Engineer: A methionine in a strand of our target meets the starting minibinder through both backbone pairing and packing. The target is the cell shape-determining protein CcmA from a gammaproteobacterium.

Its sequence is: MFDKFTDNTNGGAHTLVSRTTEVVGDIHFNGELIIEGRVIGKIYADDDSSAVIRVAEKGVVEGEISVPTAIINGLVQGDVRSGTHVELSAKAVVLGNVYYKTIEMVMGSELNGNLKHLGINQHEPNPSVEDKKFITDEEIAALATQTESSQKS

The starting binder is: GPERLRITGPVIVQPLPDGRYRVILRDDDGRYYYSDAEPVDEDTIGPRLRLRDIDDPDNVIPLDVRVNFPLSELQ

Here is the predicted structure of the unmutated complex.
Amino acid sequence: MFDKFTDNTNGGAHTLVSRTTEVVGDIHFNGELIIEGRVIGKIYADDDSSAVIRVAEKGVVEGEISVPTAIINGLVQGDVRSGTHVELSAKAVVLGNVYYKTIEMVMGSELNGNLKHLGINQHEPNPSVEDKKFITDEEIAALATQTESSQKS
Amino acid sequence: GPERLRITGPVIVQPLPDGRYRVILRDDDGRYYYSDAEPVDEDTIGPRLRLRDIDDPDNVIPLDVRVNFPLSELQ
Repeated sequence: MFDKFTDNTNGGAHTLVSRTTEVVGDIHFNGELIIEGRVIGKIYADDDSSAVIRVAEKGVVEGEISVPTAIINGLVQGDVRSGTHVELSAKAVVLGNVYYKTIEMVMGSELNGNLKHLGINQHEPNPSVEDKKFITDEEIAALATQTESSQKS
Repeated sequence: GPERLRITGPVIVQPLPDGRYRVILRDDDGRYYYSDAEPVDEDTIGPRLRLRDIDDPDNVIPLDVRVNFPLSELQ
């Protein structure tokens, strides 16, 4: 039962902003950050591709979240930039754009903003503007035609 | 499943001739879904999107997710 594994493991830190706590300012963290209270500022994971933020049901973030994995079940007023995964849980409300590689939306969640896909390949994300042109005009037309021609003889 | 939707690609929003907007997305199984949304105001569409399977439009997925898109970003 030992050692070496303890020196930087476990995603390192577990950080909690408790329900009665308000943080005004930016947060840089590694490991897991749980927001039960309120953060007014930007939240960044420092070079930790396995970092996770969880915004609890009563949690509020007013500012940008830039964390590889975001699990949101509370209120976020700002953009969410997550290069690995985003989950919008049943109580989630996001007022801003969500930049994602994969996103899961649970029944009851709410997004007021755009869903912007970050691309899949190893180009460190094409300038995310390319999300708007990921599908060709011909593919879009095919989808629109398919749904419009739902059975017109 | 029916209580959540997992998306691994882009979400496409395109205008319709009747003033609505069609939101099209594909889940991780490759199935296409759409919802037609009305403008909420000059700058936003929503408030709720009820997703329909493009291949079977009568099959409404009971996933009630609300997405309001800024119209200024659709162009």

The binder has 75 residues, and every target residue we discuss is numbered higher. What does the binder change E3Y do?

Analyst: All structures and binding verdicts here come from computation, not experiment. E3Y ranks about level with the start, which remains the parent sequence, our best so far. This loop residue hydrogen-bonds to target M107 backbone to backbone, which tyrosine also does.

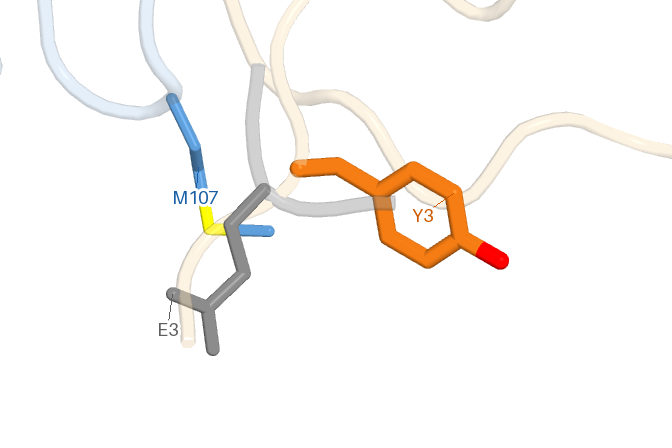
E3Y beside target M107, with the old side chain gray, the new one orange and the target blue. Each close-up shows one of several predicted models, with close polar atoms joined by dashes; a bond that most other predictions lack is treated as absent in the text.

Engineer: And E3D?

Analyst: It is predicted to be tolerated, without benefit, and is not kept. Aspartate retains the backbone bond and adds packing against M107.

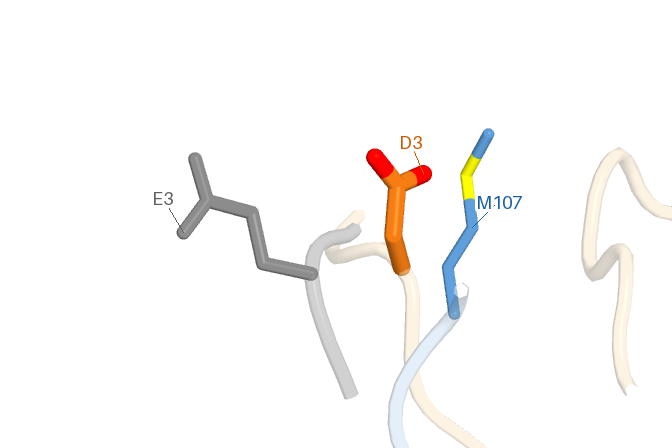
E3D beside target M107.

Engineer: What about V67I, in the binder's sixth strand?

Analyst: The predicted effect is neutral, so valine stays. Isoleucine trades target L111 for M105, one hydrophobic partner for another.

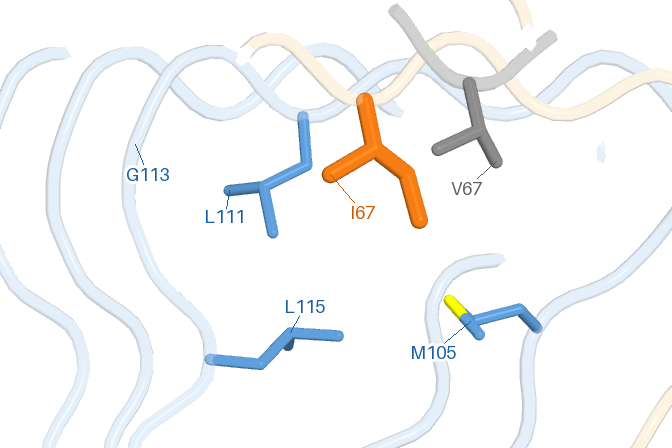
V67I with target M105, L111, G113 and L115.

Engineer: How does V65H+R66N fare on that strand?

Analyst: It ranks worse. In the parent sequence, V65 rests on target M105, while R66 pairs with the backbone of S109 and L111 and lies against E110. The variant cannot be placed reliably, so lost hydrophobic fit or charge pairing is only a guess.

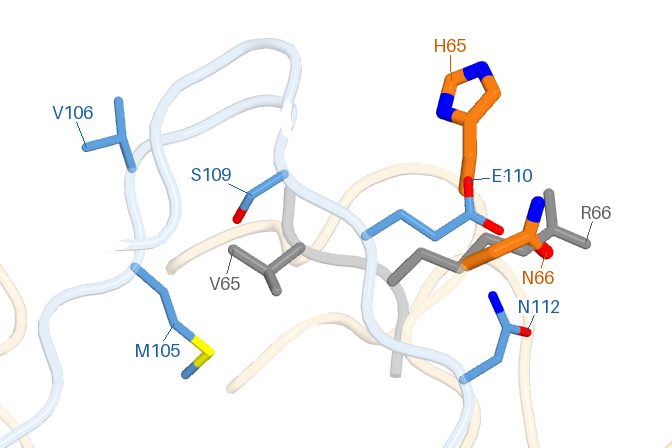
V65H+R66N laid onto the earlier pose, with target M105, V106, S109, E110 and N112.

Engineer: And E3G+L5V+V11I+Q14P?

Analyst: That is expected to be a far weaker binder. Binder E3 and L5 ordinarily bond to the target backbone at M107 and M105, and V11 meets L115, but the variant's position is uncertain. Proline lacks an amide hydrogen and might disrupt the second strand, though no change is isolated.

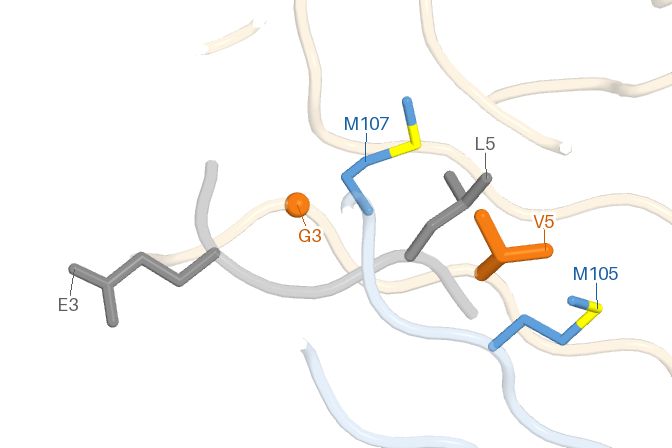
E3G+L5V with target M105 and M107.

Engineer: What happens with D43N+L63F+R66Q+P70N?

Analyst: The predicted effect is positive, and this becomes the parent sequence. Loop position 63 moves from target M107 to M105, and aromatic rings generally sit well against methionine. Q66 keeps the L111 backbone bond but loses the one to S109. N70 only grazes N114, where proline lay against G113 and N114, and position 43 has no stable contact. F63 is a plausible contributor, but the credit belongs to the set.

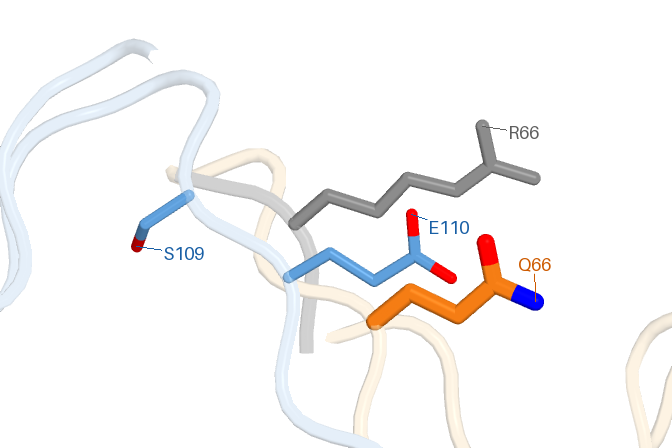
R66Q with target S109 and E110.

Engineer: How about D28I+V67I?

Analyst: The ranking hardly moves, and neither is kept. Loop position 28 stays off the interface. I67 reaches target M105 and L111, while binder E73 loses its polar links to N114 and K116, perhaps offsetting that gain.

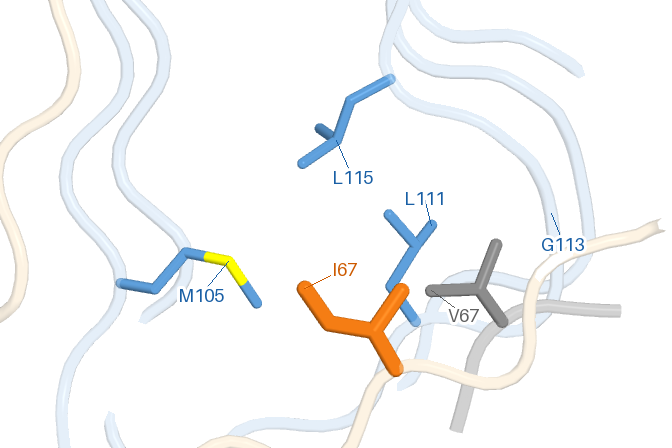
V67I among target M105, L111, G113 and L115.

Engineer: What does P15N+R22Q+I54N+P62I do?

Analyst: It is expected to hurt. Binder I54 lies against I140, L143 and A144 on a target helix, and polar asparagine gives up that patch. Q22 still meets I140 but lacks arginine's salt bridge to D137 and its bond to the I135 backbone. Both prolines had only glancing contacts. The pose shifts, and the losses at 22 and 54 seem the likeliest causes.

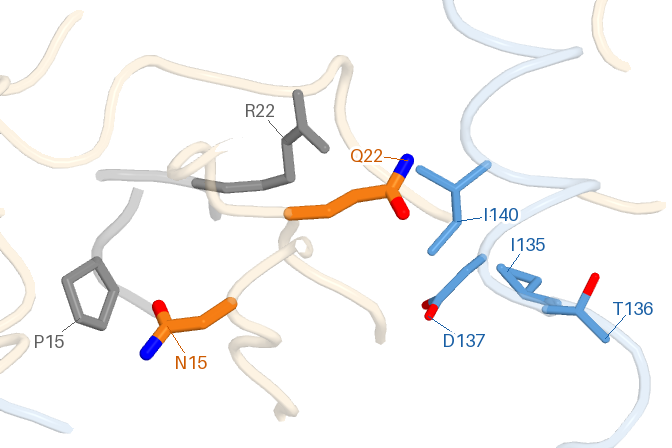
P15N+R22Q with target I135, T136, D137 and I140.

Engineer: And L5F+R31K?

Analyst: The pair is predicted to be tolerated, and the parent sequence stands. Position 5, in the first strand, keeps its backbone bond to M105 despite the ring. Position 31 loses just a faint touch on target T147.

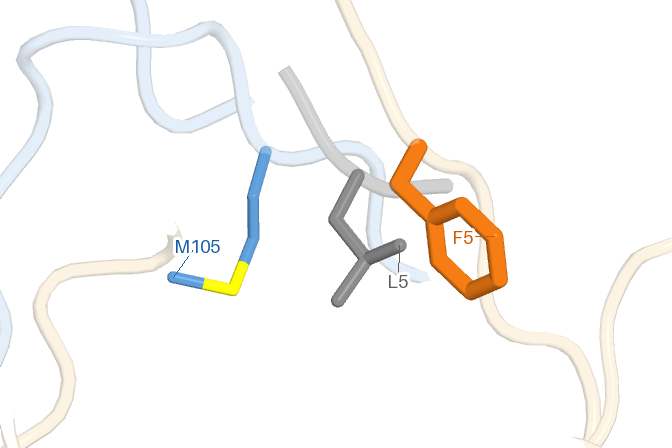
L5F beside target M105.

Engineer: What about V67F?

Analyst: It ranks about the same and is left behind. Valine only brushes target L111 and G113 here, whereas phenylalanine lies against M105, L111 and L115. There appears to be room for bulk but no reward for it.

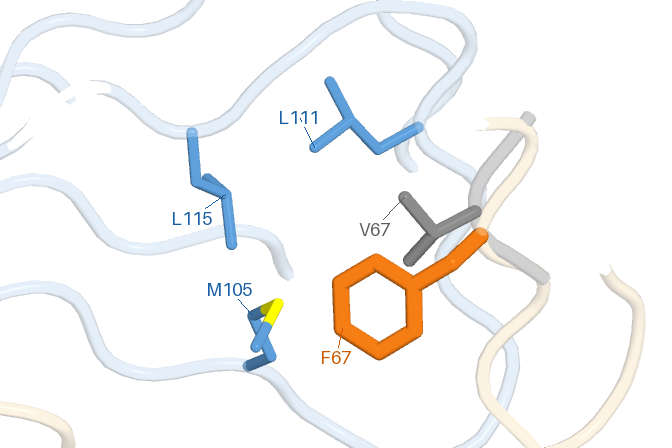
V67F with target M105, L111 and L115, the old binder laid onto the new pose.

Engineer: How does D64E do?

Analyst: It is predicted to be advantageous and joins the parent sequence. This loop residue actually loses its contact with M107, so its own contacts don't explain the result. The pose shifts, binder F63 picks up M107, and E73 gains a backbone hydrogen bond to K116, suggesting an indirect effect.

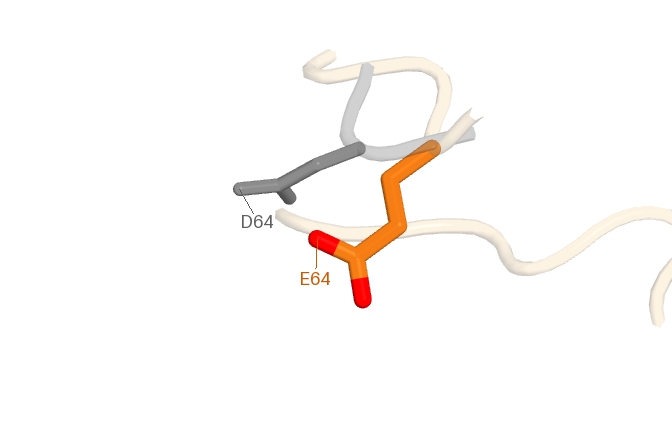
D64E, the old binder laid onto the new pose, with no target residue close enough to draw.

Engineer: And I12V+G30A+F63Y+F69Y?

Analyst: The predicted effect is strongly negative. F63 spans target M105, V106 and M107, but tyrosine scarcely reaches M107; its hydroxyl may suit that nonpolar surface poorly. In the shifted pose, position 12 swaps I135 for V129, A30 skims T147, and Y69 adds a bond to the L115 backbone. Any of these could share the blame.

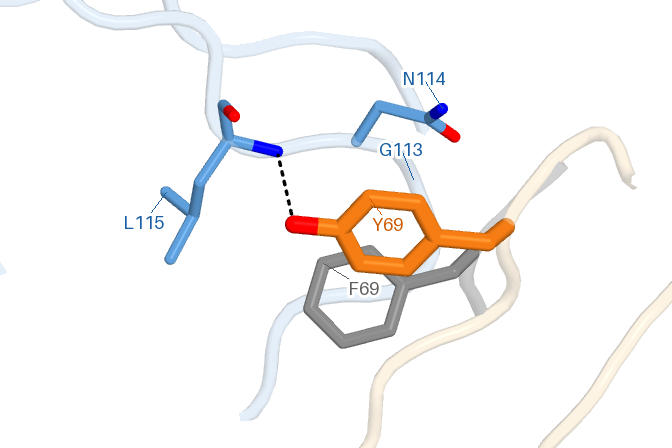
F69Y with target G113, N114 and L115, the old binder laid onto the new pose.

Engineer: What of L5W+T8H+Y32R+F63Y?

Analyst: It ranks far worse. W5 keeps its backbone bond and R32 gains a salt bridge to target E139, but H8 loosens the contact with T102, and Y63 again loses the packing on M105 through M107. That repetition casts suspicion on F63Y without isolating it.

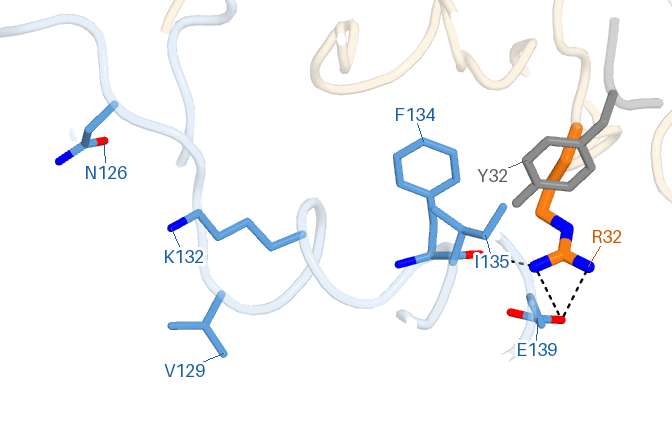
Y32R with target N126, V129, K132, F134, I135 and E139.

Engineer: How does G30R+Q66R compare?

Analyst: This is expected to be a stronger binder, and both changes carry forward. Like glutamine, R66 pairs with the L111 backbone, but its positive charge adds a salt bridge to target E110. R30 has no lasting contact, so that bridge is the likelier explanation, although the pose also moves.

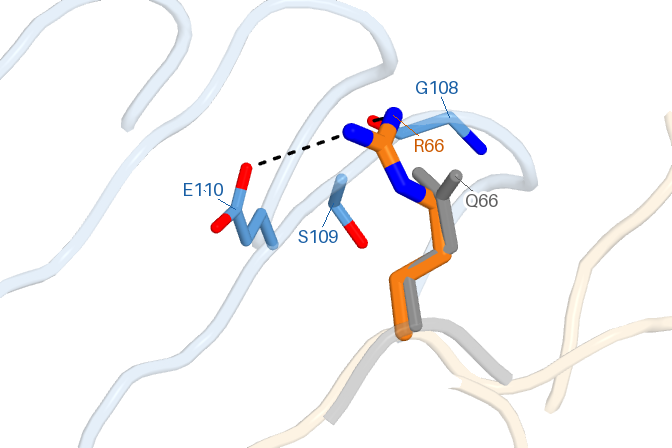
Q66R with target G108, S109 and E110.

Engineer: And E3D+R26V+V40P+V65A?

Analyst: The set is predicted to be very damaging. Alanine barely reaches M105, where valine packed, V26 abandons target F134, and binder R66 loses its E110 bridge as the pose shifts. D3 keeps its M107 contacts and position 40 remains off the interface, though proline could affect the fold.

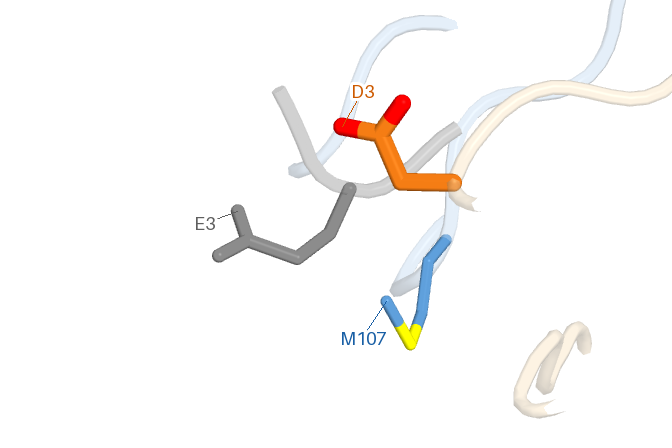
E3D next to target M107.

Engineer: What does V65A+V67I give?

Analyst: It is expected to hurt badly. A65 again falls short of M105, I67 only grazes L111, and binder R66 lets go of G108. Since V67I is neutral in earlier rounds, the smaller side chain at 65 is the probable cause, though the parent sequence now differs.

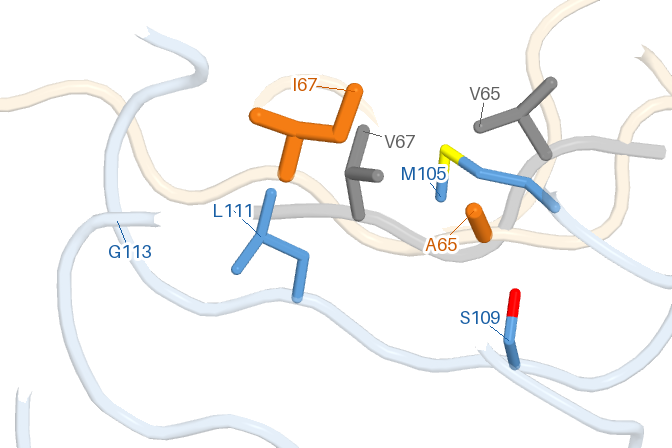
V65A+V67I with target M105, S109, L111 and G113, the old binder laid onto the new pose.

Engineer: And R26E+D41S+P62D+N70P?

Analyst: That ranks much worse. Arginine can lie favorably on an aromatic ring, and glutamate at 26 loses the contact with target F134. P70 meets G113 but forfeits the backbone bond to N114. Contacts at 41 and 62 are unchanged, while the shifted pose costs binder E73 its backbone bond to K116. The causes cannot be separated.

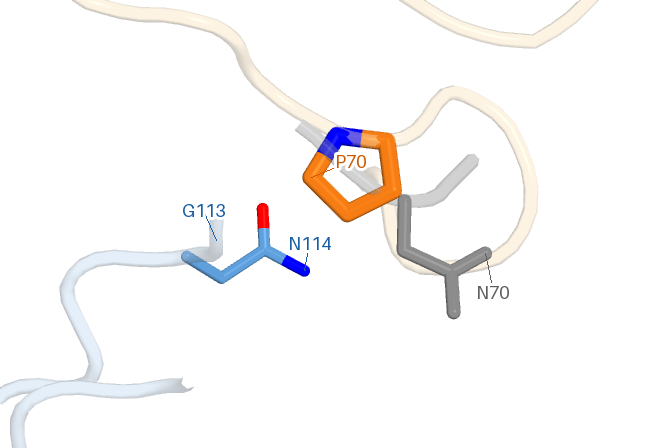
N70P with target G113 and N114.

Engineer: Which design is best overall?

Analyst: The one carrying G30R+D43N+L63F+D64E+P70N, with arginine restored at 66. It ranks far better than the start, and its interface is predicted with confidence.

Its sequence is: GPERLRITGPVIVQPLPDGRYRVILRDDDRRYYYSDAEPVDENTIGPRLRLRDIDDPDNVIPFEVRVNFNLSELQ

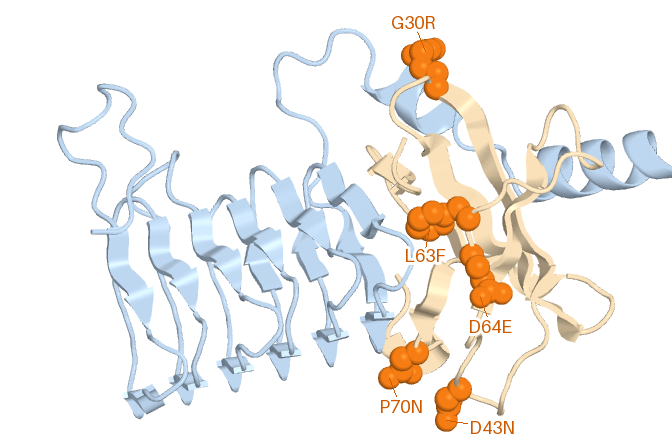
The final complex, target pale blue and binder pale orange, with side chains that differ from the start as orange spheres.

Engineer: What does this target want from a binder?

Analyst: The predictions favor backbone pairing along its strands: binder E3, L5 and I7 with target M107, M105 and I103, and binder R66 and N68 with L111 and G113. Around target M105 they favor nonpolar side chains, phenylalanine at 63 and valine at 65, with glutamate between them apparently helping indirectly. Arginine seems to suit 66, opposite E110, and 26, against F134. Binder R22, I24 and I54 cover the target helix at I140 and L143.

Positions 3 and 67 accept other side chains without predicted gain, as does 5 with phenylalanine. The things to avoid, all inferred from combined changes, are alanine or histidine at 65, tyrosine at 63, a polar residue at 54, proline at 14, and losing the arginines at 22 and 26.